The binder covers a mixed surface of strand and helix on a type II toxin-antitoxin system RelE/ParE family toxin from Methanomicrobiales. Its first helix lies along the target's N-terminal stretch and the helices that follow, over a hydrophobic patch bordered by glutamates.

Target sequence: MGLYEILVKAGAEKDITRLPYDVVPRILKKIEALSETPIPHGARKVSGTESLYRIRAGDYRIIYEVSHERRQITIVYVRHRHSAYRRL

Starting binder sequence: MSDEEKIKLIKLRALHIKLGFLVQGEALLMGRKEKGYSEELIEEFMDKLKILLSIANDIAKSDDLKVIREKERELFKVADEIEGIADRILQ

Predicted complex (target, then binder):
């Protein structure tokens, strides 16, 4: 059994701290599951990248990078699916 | 379970705890004026949170299982203290 190490970039930490309280447990559970399954069913590769993926968690998307060589997952962003809300 | 896998599981648990308390800290700060939370208790919470973050970051940086296990015990202790402070804030 080969677990992937989970790393969280500072930007993703900030994204998570600003989530609605009732969304946070779902986001954390999704992130944790990546340790066992780095590319779960429903994960989509971000076009034009070698290693960037996204998964859905309700109205949010978790963007992350996979390094199979280092067996690491780096959480890059956690964003609402309508990025326009960032401007408000 | 190999030592490497034990290390990864402990790091994942520490990360979960770290992020949970960061979220709680942000929520307490955001609501402090409206809810009238004690400024002294908020400061105490944030001081303990800094200690918790330091321990969690030490765990994240180490690859020595013995060190990581000792740090995890410290993490749980500080987490319990923060929860007690949070209970006093929310009374």

All structures and binding effects here are model predictions, and experiments might show something different. Each design modifies the incumbent, the best binder so far.

## Design 1: p.His16Gly/p.Lys18Asn

Binder His16 rests against target Leu28 and hydrogen-bonds to target Glu32, while binder Lys18 forms a salt bridge with target Glu13. Replacing both ranks far lower than the start. The variant has no reliable placement on the target. Losing the ring and the charge probably matters, and glycine may loosen the helix, but the effects cannot be separated.

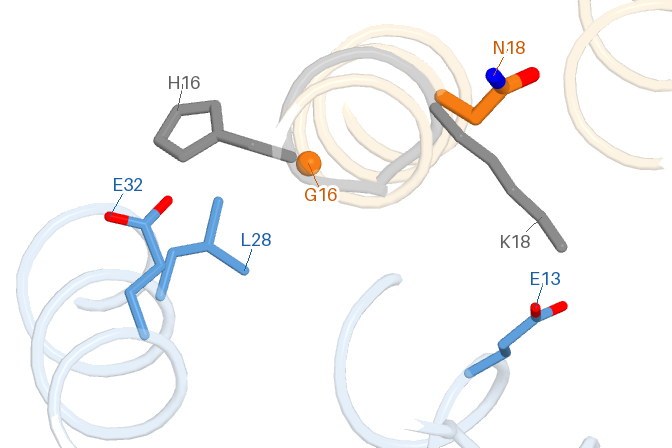
The p.His16Gly/p.Lys18Asn variant is laid onto the earlier pose, with old side chains gray, new ones orange, and target Glu13, Leu28 and Glu32 blue. These views use one predicted model apiece and draw its polar contacts as dashes; the text goes by what most predictions agree on, which may be fewer bonds.

## Design 2: p.His16Asp/p.Met30Asp

The same histidine becomes aspartate, as does binder Met30, which has no lasting target contact. This pair comes out far behind in the prediction, with its docking uncertain. Aspartate could repel target Glu32, although the second substitution may also contribute.

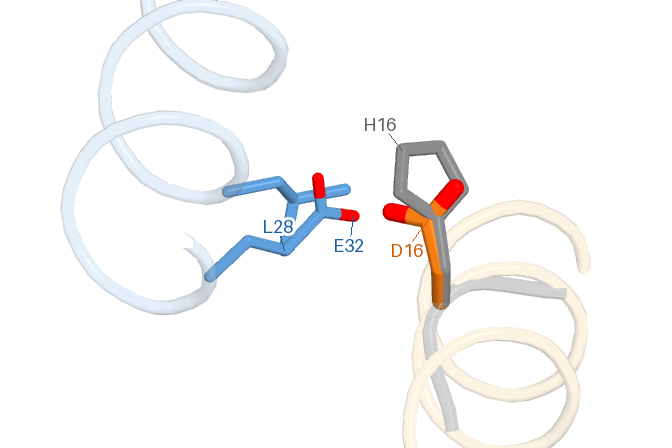
Here p.His16Asp is superimposed on the earlier pose beside target Leu28 and Glu32.

## Design 3: p.Ala86Lys

Ala86, in the binder's third helix, makes no consistent contact with the target. With lysine there, the design ranks higher and becomes the incumbent. The lysine finds no steady partner either, so the contacts do not explain the gain.

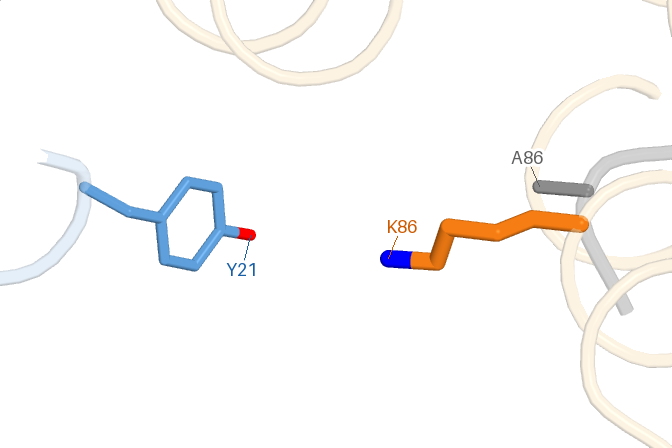
The p.Ala86Lys site is shown with target Tyr21.

## Design 4: p.Lys8Phe

Binder Lys8 lies against target Leu3 and Glu5 and hydrogen-bonds to that leucine's backbone, close to the like charge of target Arg71. Phenylalanine ranks far lower. No dependable pose emerges, but I suspect that losing the hydrogen bond and adding a rigid ring outweigh any relief from repulsion.

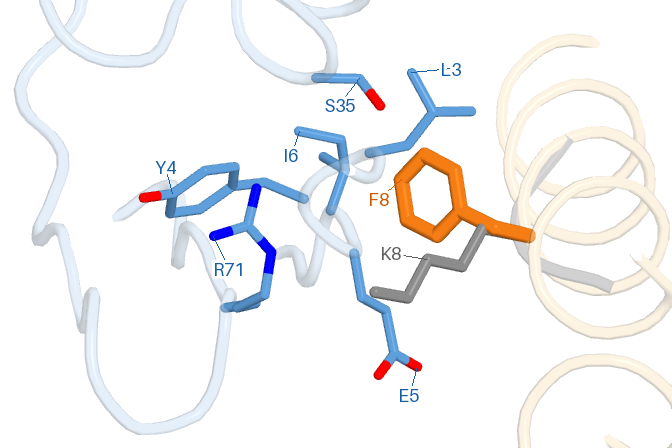
An overlay on the earlier pose shows p.Lys8Phe with target Leu3, Glu5 and Arg71.

## Design 5: p.Glu26Asn

Binder Glu26, late in the first helix, leans on target Thr17. Asparagine comes out ahead in the prediction and is carried forward. It keeps that contact and adds a hydrogen bond to the threonine's backbone, while binder Ala27 now meets target Tyr21. The shorter, neutral amide probably suits this spot because it can donate a hydrogen bond, which a carboxylate cannot.

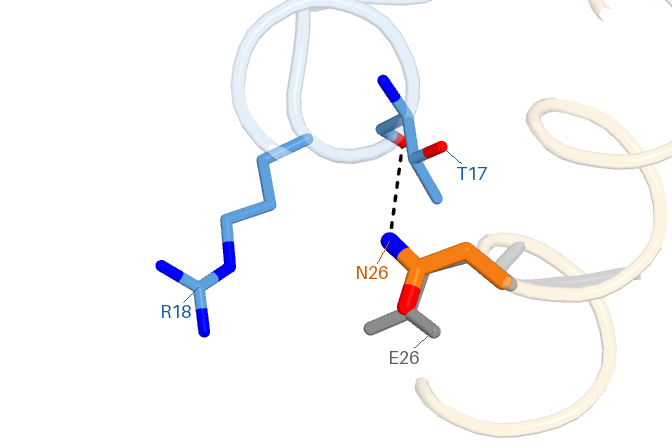
Target Thr17 and Arg18 are drawn beside p.Glu26Asn.

## Design 6: p.Leu53Lys/p.Phe76Leu

Neither Leu53 in the binder's second helix nor Phe76 in its third has a regular partner on the target. The double substitution ranks higher, and both changes join the incumbent. Binder Lys53 forms a salt bridge with target Glu13, binder Leu76 has no steady contact, and binder Ala27 loses touch with target Tyr21. The new charge pair is a plausible explanation, though neither substitution is tested alone.

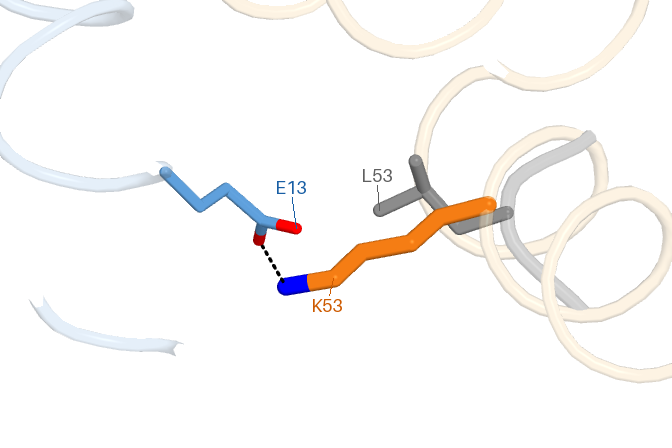
The p.Leu53Lys substitution appears with target Glu13.

## Design 7: p.Gln24Ile

Binder Gln24 only grazes target Tyr21. Isoleucine comes out about level in the prediction, so the incumbent stays. The new side chain is just as marginal, suggesting that neither residue contributes much to the interface.

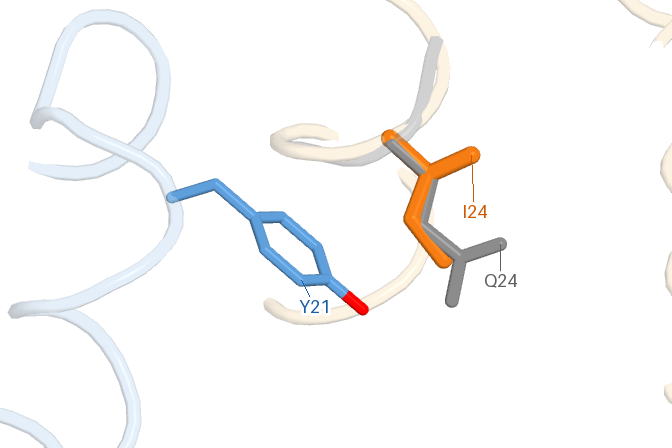
Target Tyr21 is shown alongside p.Gln24Ile.

## Design 8: p.His16Tyr

This time binder His16, which contacts target Leu28 and Glu32, changes alone. The design ranks far lower. Tyrosine still reaches the leucine but loses both the packing and the hydrogen bond with the glutamate. An aromatic ring is apparently insufficient here, and histidine's compact shape and ring nitrogens probably let it serve both partners.

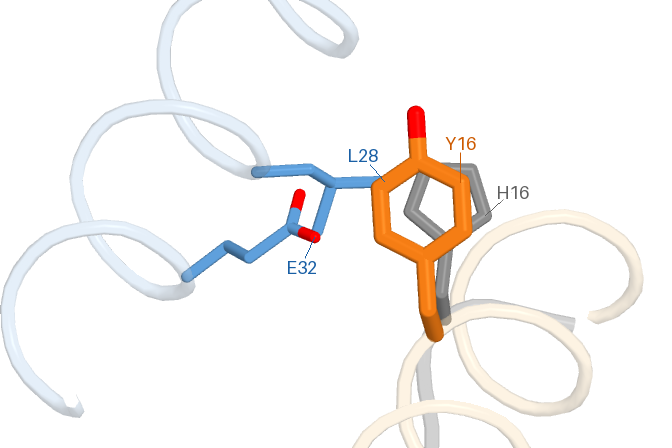
This view shows p.His16Tyr with target Leu28 and Glu32.

## Design 9: p.His16Asp/p.Asn26Asp

Aspartates replace two hydrogen-bonding binder residues: His16, paired with target Glu32, and Asn26, paired with the backbone of target Thr17. The prediction puts this design far behind. Binder Asp16 sits near the like charge of target Glu32, and binder Asp26 merely brushes target Thr17 and Arg18. Repulsion and the lost hydrogen bonds likely explain the drop, in unknown proportions.

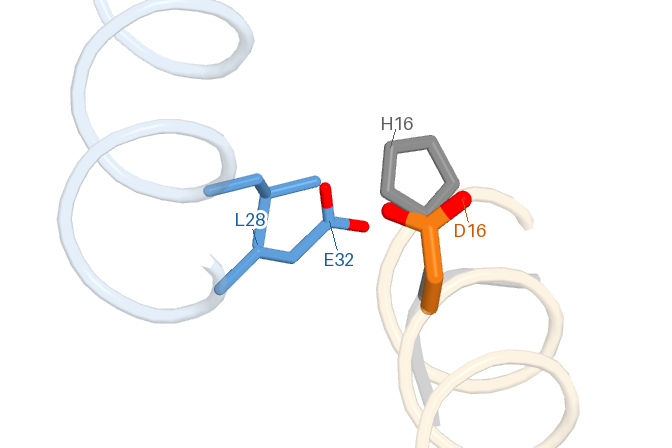
Target Leu28 and Glu32 accompany p.His16Asp.

## Design 10: p.Leu12Pro

Binder Leu12 nestles against target Ile6 and Glu32. Proline ranks far lower, and the complex cannot be modelled with confidence. Lacking a backbone amide hydrogen, proline probably disrupts the main binding helix as well as removing the leucine's packing.

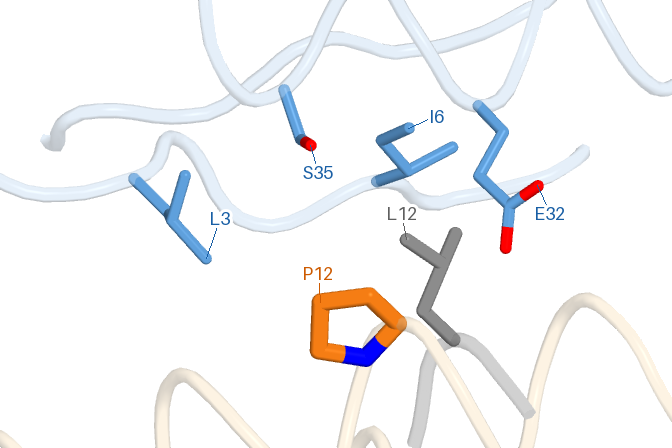
The earlier pose carries an overlay of p.Leu12Pro near target Leu3, Ile6, Glu32 and Ser35.

## Design 11: p.Leu19Met

Binder Leu19 sits on the hydrophobic side chains of target Ile16 and Leu28. Methionine comes out behind in the prediction. It keeps both partners and also reaches target Glu13, so lost contacts are not the cause. Perhaps branched leucine fits more snugly, or flexible methionine costs more to hold still.

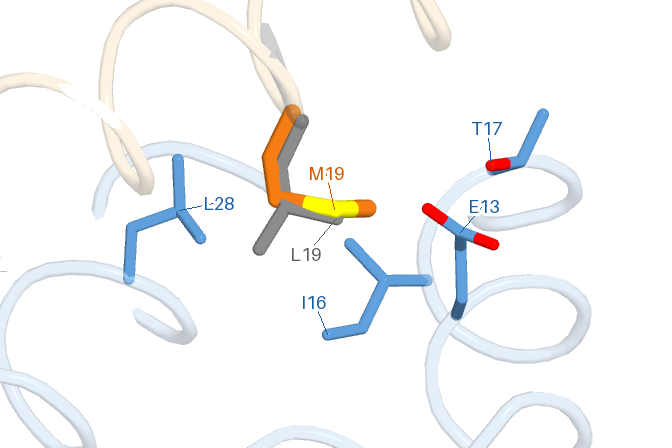
Around p.Leu19Met are target Glu13, Ile16, Thr17 and Leu28.

## Design 12: p.Leu22Phe

Binder Leu22 lies against target Glu13. Enlarging it to phenylalanine leaves the design ranking far lower. The ring touches target Glu13 and Thr17, and binder Leu19 gains contact with that glutamate, but the salt bridge from binder Lys53 disappears. The extra bulk may rearrange this corner, trading a useful charge pair for less useful packing.

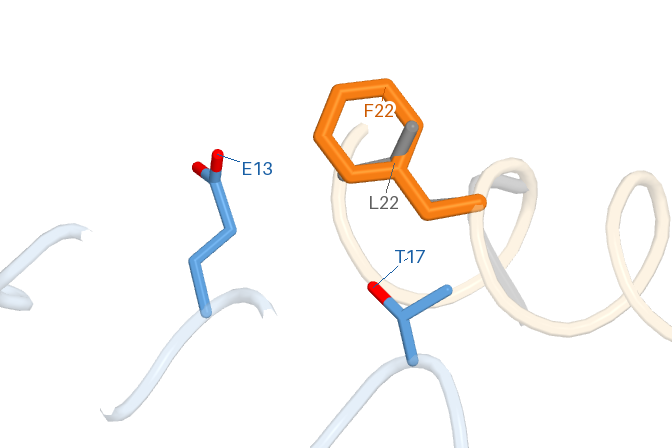
The p.Leu22Phe substitution is drawn with target Glu13 and Thr17.

## Design 13: p.Lys18Phe/p.Asn26Glu

Binder Lys18 pairs with target Glu13, and binder Asn26 hydrogen-bonds to the backbone of target Thr17. Together the replacements come out far behind in the prediction, without a trustworthy pose. Glutamate reverses the favorable substitution of design 5, and phenylalanine cannot form a salt bridge, so both may contribute.

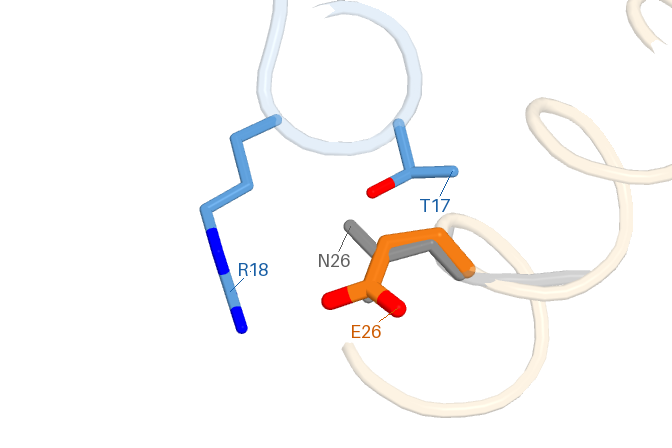
Here p.Asn26Glu is placed on the earlier pose next to target Thr17 and Arg18.

## Design 14: p.Glu5Trp

Near the start of the first helix, binder Glu5 skims target Met1, Gly2 and Leu3. Tryptophan ranks lower. It does settle against target Leu3, so the contacts offer no clear reason. One possibility is that glutamate helps stabilize the helix's N-terminal end, where negative charge is generally favorable.

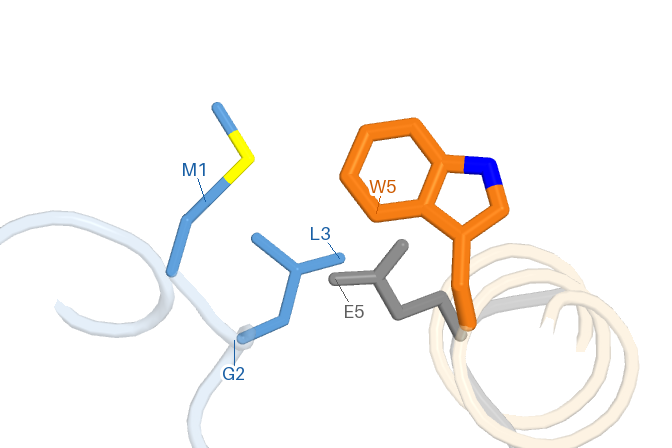
Target Met1, Gly2 and Leu3 are shown with p.Glu5Trp.

## Design 15: p.Leu19Lys/p.Ala60Tyr

Binder Leu19 covers target Ile16 and Leu28, while Ala60 in the binder's second helix scarcely reaches target Glu5. This combination ranks far lower, and its position on the target is unresolved. Burying a charge against hydrophobic residues should be costly, and tyrosine may crowd the edge, but neither effect is isolated.

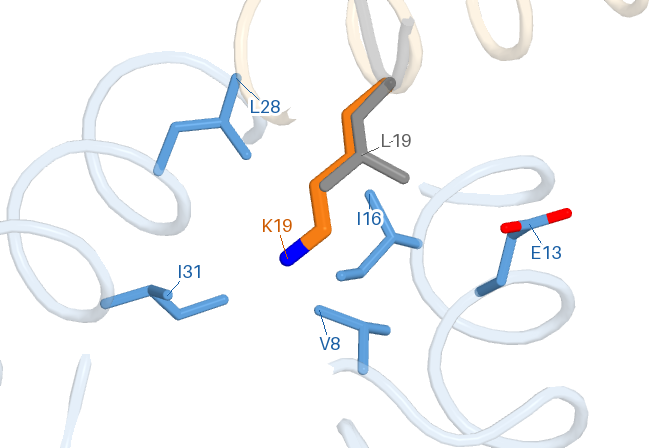
Superimposed on the earlier pose, p.Leu19Lys appears among target Val8, Glu13, Ile16, Leu28 and Ile31.

## Design 16: p.Val23Leu

Binder Val23 tucks among target Ile16, Thr17, Tyr21 and Val24. Leucine comes out far behind in the prediction, with no convincing bound arrangement. Since leucine is also hydrophobic and generally favors helices, the likely problem is a space too tight for the longer side chain.

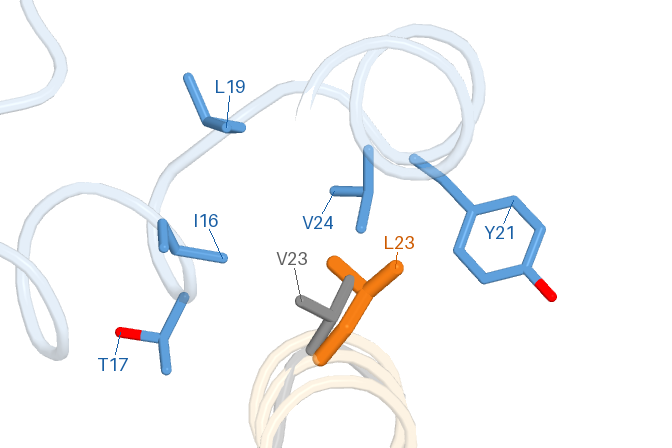
Target Ile16, Thr17, Tyr21 and Val24 frame p.Val23Leu, overlaid on the earlier pose.

## Design 17: p.Glu5Phe/p.Leu12Tyr

Aromatic rings replace binder Glu5, lightly touching the target's N-terminus, and binder Leu12, seated on target Ile6 and Glu32. The result ranks far lower and cannot be placed reliably. Tyrosine may be too bulky for the leucine's site, although design 14 suggests that a ring at binder position 5 carries its own cost.

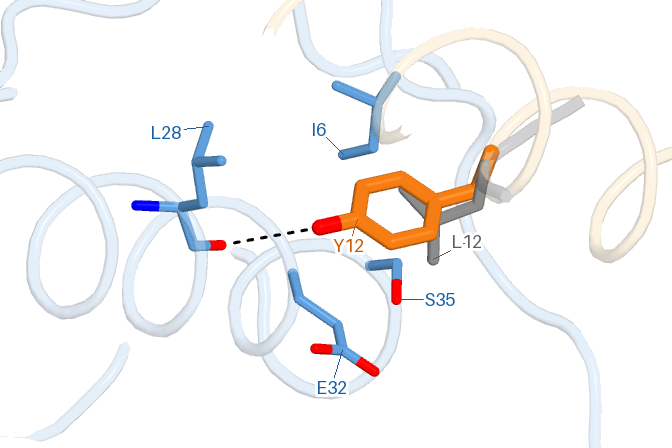
The p.Leu12Tyr substitution is laid onto the earlier pose with target Ile6, Leu28, Glu32 and Ser35.

## The final design and what the target favors

The best of the series is design 6, which carries p.Glu26Asn/p.Leu53Lys/p.Phe76Leu/p.Ala86Lys. It ranks far higher than the start, and its interface is predicted with confidence.

Final binder sequence: MSDEEKIKLIKLRALHIKLGFLVQGNALLMGRKEKGYSEELIEEFMDKLKILKSIANDIAKSDDLKVIREKERELLKVADEIEGIKDRILQ

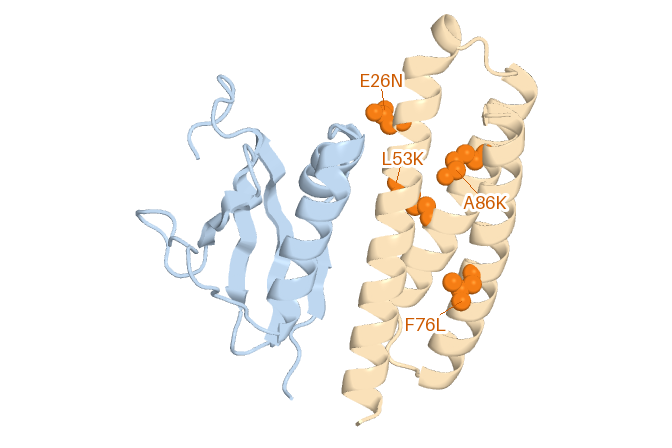
The whole final complex shows the target in pale blue and the binder in pale orange, with side chains that differ from the start as orange spheres.

The predictions favor a continuous helix with closely fitted aliphatic side chains. Binder Leu9, Leu12 and Leu15 cover target Leu3, Ile6 and Val8, while binder Leu19, Leu22 and Val23 lie on the target's helices. Position 23 appears to need valine's compactness, and leucine is preferred to the replacements tried at 12, 19 and 22.

Around this core, they favor specific polar partners: binder His16 for target Glu32, and binder Lys8 and Asn26 for the backbones of target Leu3 and Thr17. Positive charges meet the acidic border, with binder Lys11 at target Glu5 and binder Lys18 and Lys53 at target Glu13, though no design isolates these salt bridges.

The predictions argue against proline or glycine within the binding face, negative charge near target Glu32, and charge on the hydrophobic patch, with the caveat that only proline is tested alone. They also discourage adding bulk simply to touch more of the target, since substitutions at binder positions 5, 19 and 22 all gain contacts yet rank lower.